# Mutating a nanobody against a clostridial Hpt domain-containing protein

The target was an Hpt domain-containing protein from Clostridia.

Target sequence: MERFMGNEALLERMLKKFTQSNVQETLEEAVKNQDSKAALEASHTLKGMTANLSMSELTGLYTRQVEFLRSEDEESAFGLMEEITEEYQRMVQKILDTPW

Starting nanobody, numbered sequentially along the chain: EVQLVESGGGLVQPGGSLRLSCAASGFIFLIYDMYWVRQAPGKGLEWVATITYNGKNKYYVDSVKGRFTISRDNAKKSLYLQMNSLRAEDTAVYYCARPPEVELIPTRNVDDLPYRGQGTLVTVSS

Co-folded model of the target and the binder:
């Protein structure tokens, strides 16, 4: 009962923790350096994090990026960064604008 | 909100052609595999065709192979079905469909495709 009564507070903490995470910055740096191993690790982490938060669009973007990196298709994987950056910023801003 | 709007249906004679369109909005179109399904009068939904998110792979039910071509334009957020050599058994309401989540492997099970538009009616009759 208490877990479900605190659902909004738990979600708030998880979302704030998400906005404080540096994994997206790690991904962006890995892509800048053309470091596919670091990019794969960061992208896979972000896929899991966003899936846990039900951020379906971000999860889908990271899912496709992980697929491209695992198939060694760097061009396609890095080609997703514009969409990823835009959606990531949109979600972070949405979280910051939410009156908790 | 996921929105899918089909168009291009109509009445056509056997052997004729039609091109169906689907306009997508409310989601990031370029990451989803997309589907055409149809429902013939008095029948259940039938999977017709699939195109992967990047357009590289296309799959068809056996009864339409060689006659139908699925395609997509990710910039226009649009899905298409070119239907040639139409037959009476192709008469159906055609729906554009999307899975609930990004998939690793496309489905052939219409029960896995909850997002569908209003449909567009194709009637093949003389």
């Amino acid at each position: 009962m208490e877990r479900f009564m605190g659902n909004e507070a738990l979600l708030e903490r998880m979302l704030k923790k998400f906005t404080q995470s540096n994994v997206q910055e790690t991904l962006e740096e890995a892509v800048k350096n053309q470091d596919s191993k670091a990019a794969l690790e960061a992208s896979h982490t972000l896929k899991g994090m966003t899936a846990n938060l039900s951020m379906s669009e971000l999860t889908g973007l990271y899912t496709r990026q992980v697929e491209f990196l695992r198939s060694e298709d760097e061009e396609s994987a890095f080609g997703l960064m514009e969409e990823i950056t835009e959606e990531y910023q949109r979600m972070v801003q949405k979280i910051l604008d939410t009156p908790w | 909100e996921v929105q899918l709007v089909e168009s291009g249906g109509g009445l056509v004679q056997p052997g004729g052609s039609l091109r169906l369109s689907c306009a997508a909005s409310g989601f990031i179109f370029l990451i989803y595999d997309m589907y055409w399904v149809r429902q013939a009068p008095g029948k259940g939904l039938e999977w017709v065709a699939t195109i992967t998110y990047n357009g590289k792979n296309k799959y068809y039910v056996d009864s339409v192979k060689g006659r139908f071509t699925i395609s997509r334009d990710n910039a226009k957020k649009s899905l298409y079905l070119q239907m040639n050599s139409l037959r009476a058994e192709d008469t159906a309401v055609y729906y554009c469909a999307r899975p609930p989540e990004v998939e690793l492997i496309p489905t052939r099970n219409v029960d896995d495709l909850p997002y569908r538009g209003q449909g567009t009616l194709v009637t093949v009759s003389s």

All structures and binding changes were computed rather than measured, and reflect how a structure prediction model rated each variant's interface.

Round 1. The starting nanobody, as the first parent sequence, received F27R+I31Q in CDR1. F27 had only grazed target E57, while I31 had packed against target G60, L61 and R64 and made a backbone hydrogen bond to R64. The variant was a poorer predicted binder and was dropped. It could not be placed confidently on the target. Polar glutamine may have suited the G60 and L61 patch less well, but the two mutations were not separated.

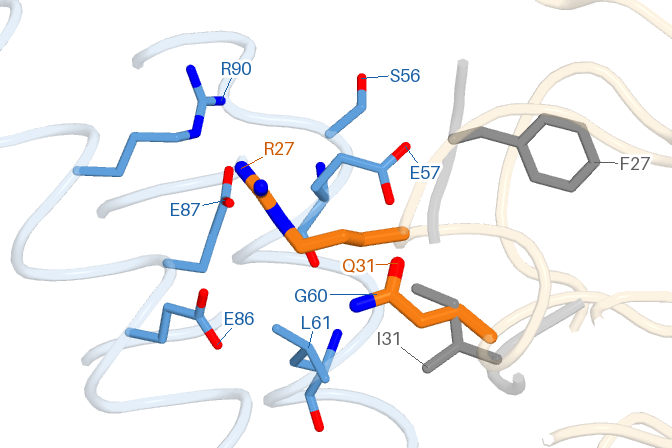
F27R+I31Q overlaid on the parent's pose, with old side chains gray, new ones orange and target residues, including E57, G60 and L61, blue. These views use one predicted model apiece and draw its polar contacts as dashes; the text goes by what most predictions agree on, which may be fewer bonds.

Round 2. E103L replaced a CDR3 glutamate that had formed a backbone hydrogen bond to target R64. The variant scored about level with the parent sequence, which was retained. No reliable pose emerged, although a contact made through the backbone could plausibly tolerate a different side chain.

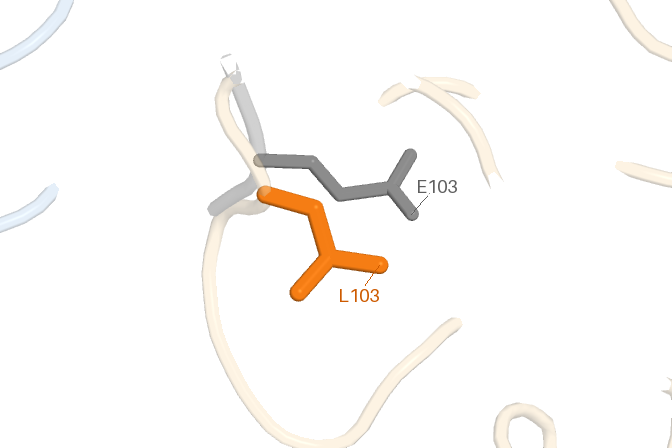
E103L, with no target residue near enough to be drawn.

Round 3. V102Y put an aromatic ring in CDR3, where valine had rested against target G60, T63 and R64. The mutation was predicted to impair binding and was discarded. The pose was uncertain, but a glycine lets neighbors approach a helix closely, and tyrosine may have been too bulky for that fit.

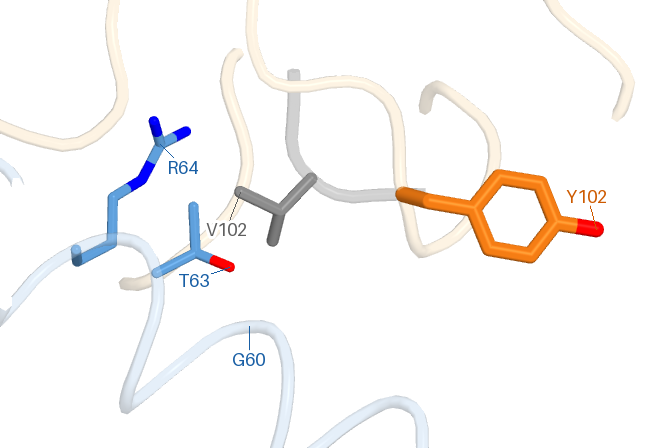
V102Y overlaid on the parent's pose, beside target G60, T63 and R64.

Round 4. Y53D+L104K introduced two charges. Y53 in CDR2 had packed against target R64 and F68, and L104 in CDR3 had brushed target T63 and E67. The pair scored below the parent sequence and was not kept. No dependable pose was found. Lost aromatic packing was one possible cause, though the lysine could also have contributed.

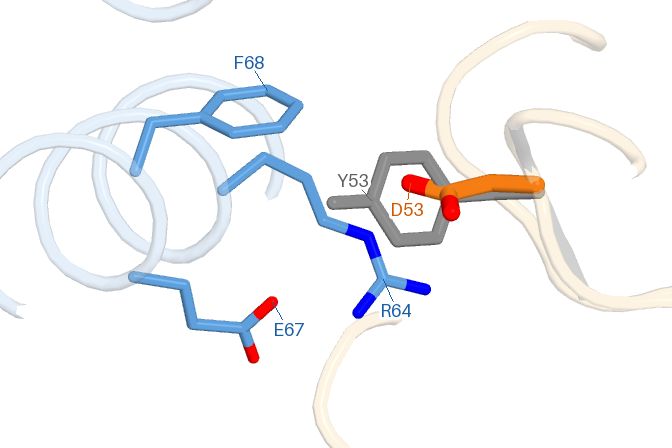
Y53D superimposed on the parent's pose, with target R64, E67 and F68.

Round 5. Y53L exchanged the ring lying against target R64 and F68 for a branched aliphatic side chain. This gave a poorer predicted binder, so tyrosine stayed. Leucine's contacts could not be assigned, but the result suggested that hydrophobicity alone was insufficient here.

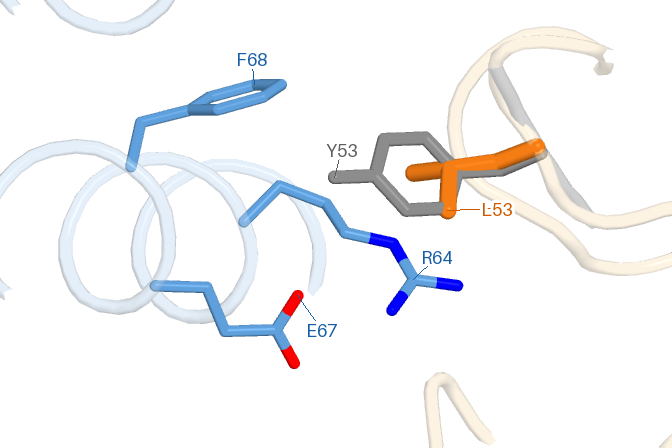
Y53L overlaid on the parent's pose, near target R64, E67 and F68.

Round 6. Y32A truncated the CDR1 tyrosine that had hydrogen-bonded to target E57. The variant scored below the parent sequence and was set aside. Its placement was unresolved. Alanine has neither a hydroxyl to offer the carboxylate nor a ring to support the loop, and either loss may have mattered.

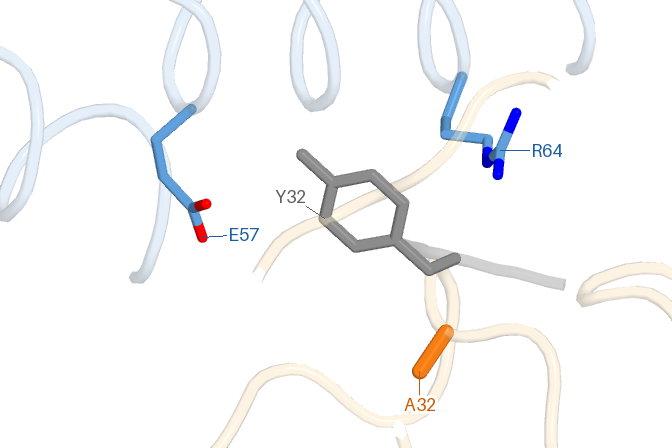
Y32A, with target E57 and R64.

Round 7. I28Y enlarged a CDR1 residue that had packed against target E57 and L61 and made a backbone hydrogen bond to E57. The variant was a far better predicted binder and became the parent sequence. Y28 kept those contacts, reached target E83 and E87, and hydrogen-bonded to E87, while binder L30 gained packing against target L80. The longer side chain probably covered more of the helical surface while bringing its hydroxyl to an acidic partner.

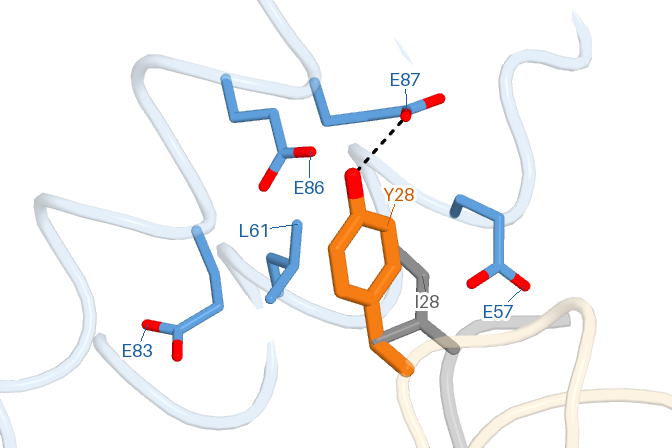
I28Y among target E57, L61, E83, E86 and E87.

Round 8. F27W+Y28R altered both F27, at the fringe of target E57, and the tyrosine spanning target E57, L61, E83 and E87. The mutations were predicted to impair binding severely and were rejected. The model found no convincing pose. Arginine might seem suited to so many glutamates, but any attraction apparently failed to offset the loss of tyrosine, the bulk of tryptophan, or both.

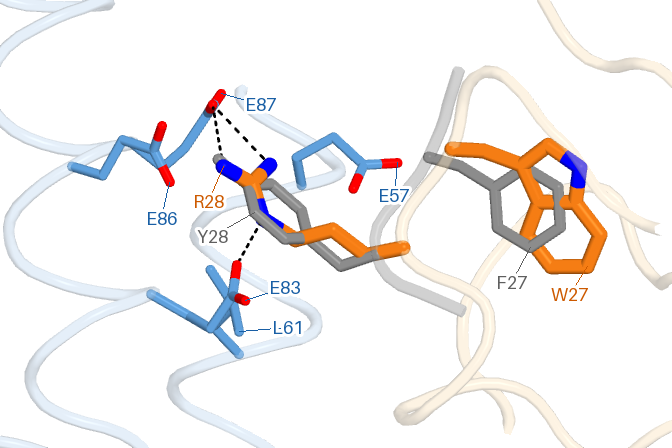
F27W+Y28R, with target E57, L61, E83, E86 and E87.

Round 9. Y53M replaced the CDR2 tyrosine, which in this parent sequence hydrogen-bonded to target E67 as well as lying against R64 and F68. The variant scored far below its parent and was dropped. It had no trustworthy pose. Methionine, like leucine, lacks a flat ring and a hydroxyl, and this site probably favored one or both.

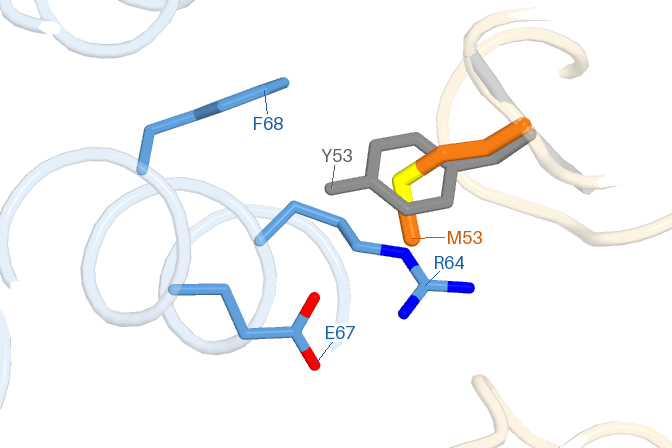
Y53M laid onto the parent's pose, beside target R64, E67 and F68.

Round 10. Y28H substituted a smaller ring for the tyrosine that had touched target E57, L61, E83 and E87. The result was a much poorer predicted binder, and Y28 was retained. Histidine packed against the same residues and hydrogen-bonded to E83 and E87, although the backbone bond to E57 was absent. Such similar contacts did not readily explain so large a loss.

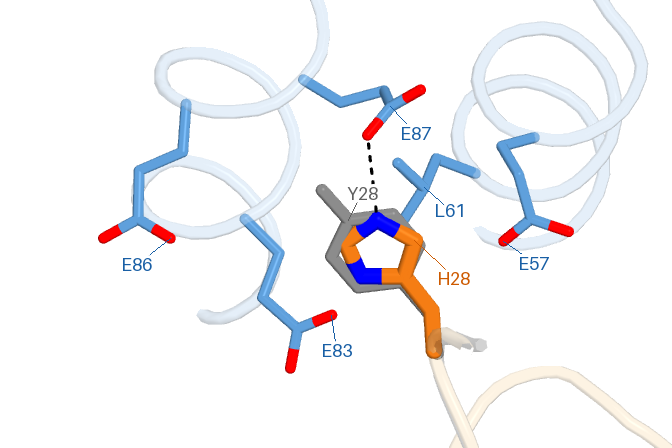
Y28H, with target E57, L61, E83, E86 and E87.

Round 11. L104E placed an acid in CDR3, where leucine had made only glancing contact with target T63 and E67. The mutation was predicted to improve binding and joined Y28 in the parent sequence. E104 formed a salt bridge with target K47. The gain probably came from giving a scarcely engaged position a partner of opposite charge.

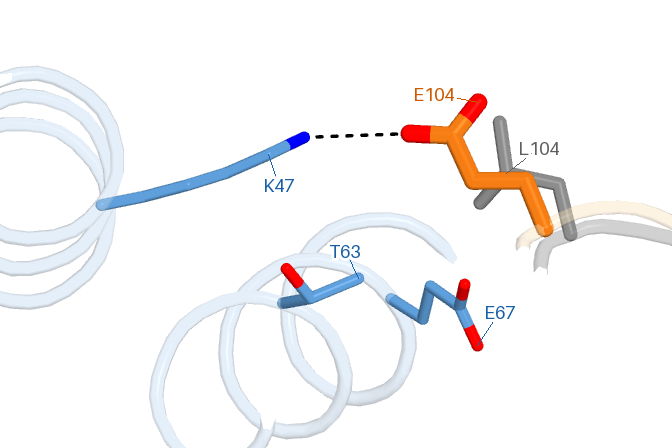
L104E, with target K47, T63 and E67.

Round 12. Y28T+L30K changed two CDR1 residues. Y28 had covered target E57, L61, E83 and E87, and L30 had lain against target L80 and E83. Scoring far below the parent sequence, the variant was discarded. Its binding geometry was uncertain. Threonine probably lacked tyrosine's reach, and lysine may have suited nonpolar L80 poorly, but their shares of the loss were unknown.

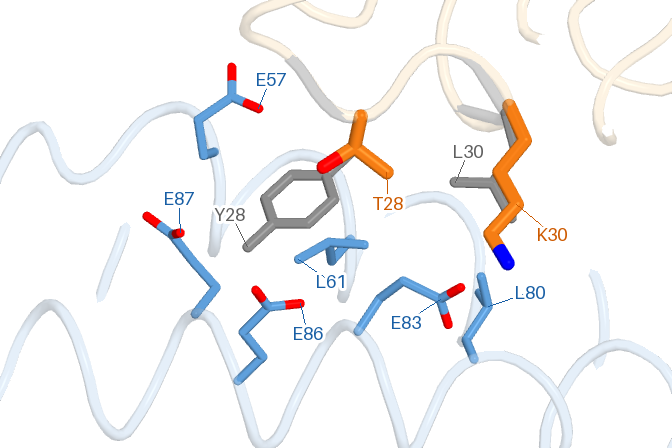
Y28T+L30K overlaid on the parent's pose, with target residues including L61, L80, E83 and E87.

Round 13. Y32F+V102I removed the hydroxyl from Y32, which had packed against and hydrogen-bonded to target E57, and added a carbon to V102, which had sat on target G60, T63 and R64. The variant was a far poorer predicted binder and was not kept. No pose could be trusted. A lost hydrogen bond, crowding near G60, or both could explain why such conservative mutations cost so much.

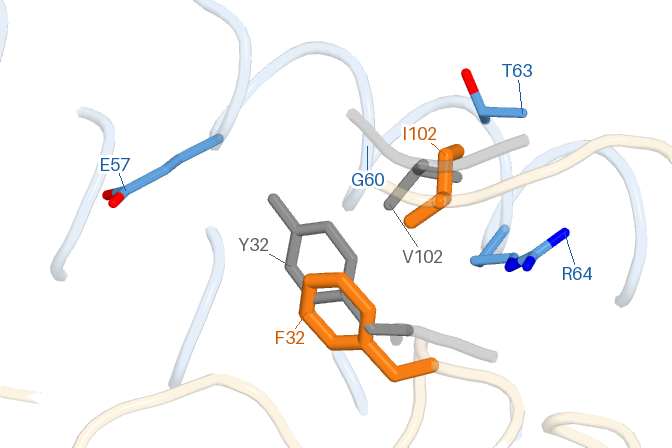
Y32F+V102I, with target E57, G60, T63 and R64.

Round 14. D33R+V102Y reversed the charge of a CDR1 aspartate that had formed a salt bridge with target R64, and enlarged the valine beside target G60, T63 and R64. The pair was predicted to impair binding greatly, leaving the parent sequence unchanged. The model could not settle on a pose. Repulsion between binder R33 and target R64 was plausible, but V102Y had already been unfavorable alone, so the effect of the charge reversal remained unclear.

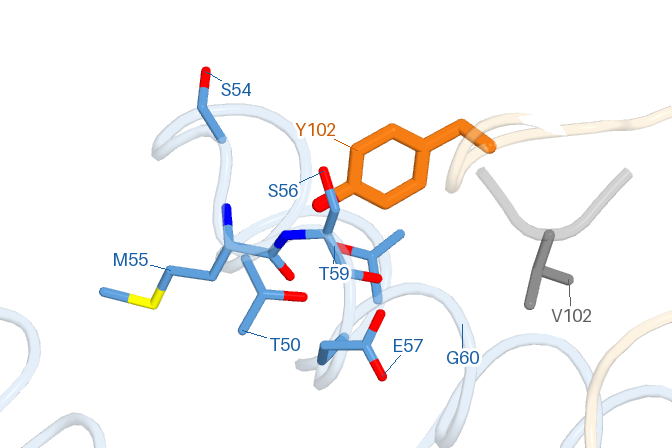
V102Y superimposed on the parent's pose, with target residues including S56, E57, T59 and G60.

Round 15. P100A+E103L changed two CDR3 residues. P100 had made no persistent target contact, and E103 had made a backbone hydrogen bond to target R64. The variant scored above the parent sequence and replaced it. A100 likewise had no lasting contact, L103 preserved the backbone bond, and binder E104 gained packing against target T63. The loop may have settled more favorably. E103L alone had made little difference, but in an earlier parent, so neither mutation could be given sole credit.

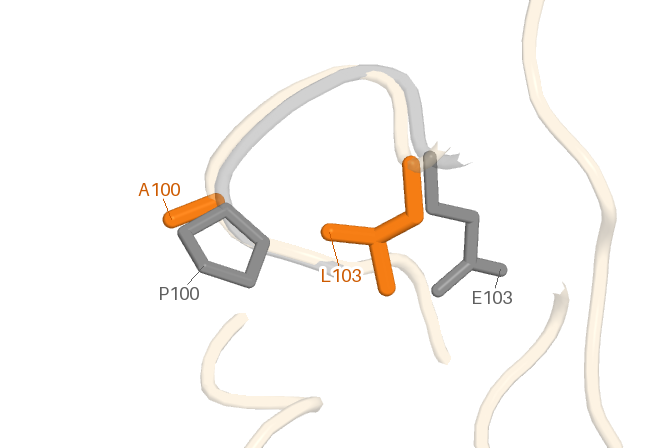
P100A+E103L, with no target residue close enough to be shown.

Round 16. F27L+Y28E replaced the phenylalanine that had skimmed target E57 and the tyrosine that had packed against target E57, L61, E83 and E87. This produced a much poorer predicted binder, which was dropped. Its contacts could not be established. A glutamate among the target's acids was probably repelled, although a contribution from F27L could not be excluded.

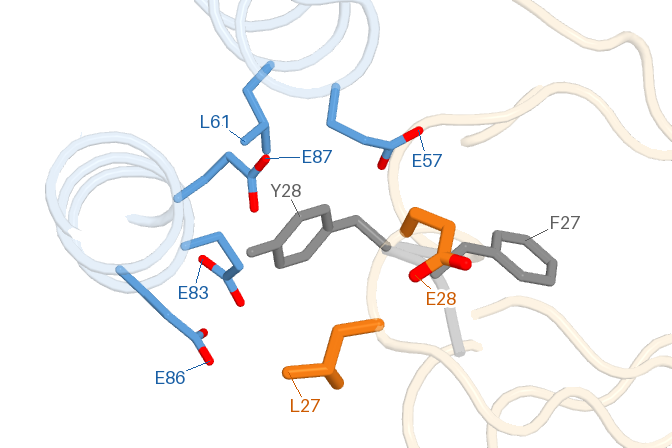
F27L+Y28E overlaid on the parent's pose, among target E57, L61, E83, E86 and E87.

Round 17. E104N put a shorter, neutral amide in place of the CDR3 glutamate that had paired with target K47 and rested against T63. The variant scored below the parent sequence, so E104 stayed. N104 only grazed target K47, T63 and E67, supporting the inference that this position benefited from negative charge and enough length to reach K47.

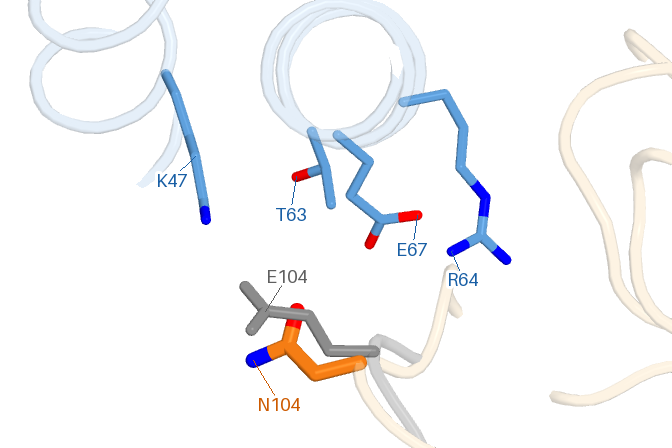
E104N, with target K47, T63, R64 and E67.

The best design overall came from round 15 and carried I28Y+P100A+E103L+L104E. It was a far better predicted binder than the starting nanobody, and its interface was modelled with confidence.

Final sequence: EVQLVESGGGLVQPGGSLRLSCAASGFYFLIYDMYWVRQAPGKGLEWVATITYNGKNKYYVDSVKGRFTISRDNAKKSLYLQMNSLRAEDTAVYYCARPAEVLEIPTRNVDDLPYRGQGTLVTVSS

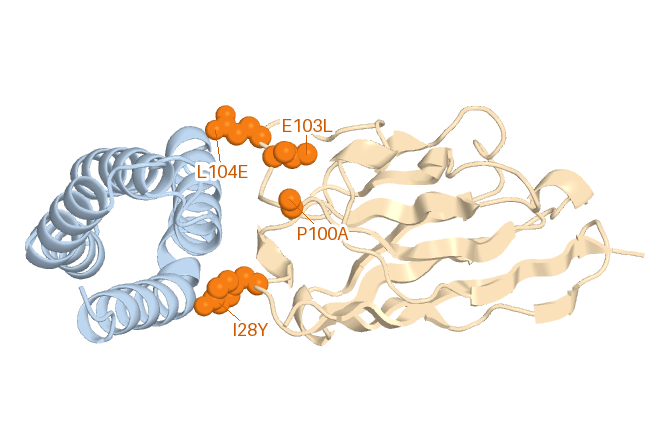
The final complex, with the target pale blue, the binder pale orange and side chains that differ from the start as orange spheres.

The predictions favored a binder that surrounded target R64 and extended across the neighboring helical surface. Binder I31 and V102 supplied compact hydrophobic side chains around target G60 and R64, and D33 supplied a complementary charge. Tyrosine was preferred at binder position 53, against target R64, E67 and F68, and at position 28, where it spanned target L61 and the nearby glutamates and gave the largest gain. An acid at binder position 104 paired with target K47. Binder L30 covered target L80 and E83, while Y32 and E101 hydrogen-bonded to target E57 and S56, respectively. Binder position 103 bonded through the backbone and accepted either glutamate or leucine.

The predictions argued against replacing the binder's tyrosines at 28, 32 and 53, placing a bulky ring at 102, or removing the acid at 104. Charged residues at 28 or 30, glutamine at 31, arginine at 33 and isoleucine at 102 also appeared in poorer predicted binders, but only alongside other mutations, so the case for avoiding each was less certain.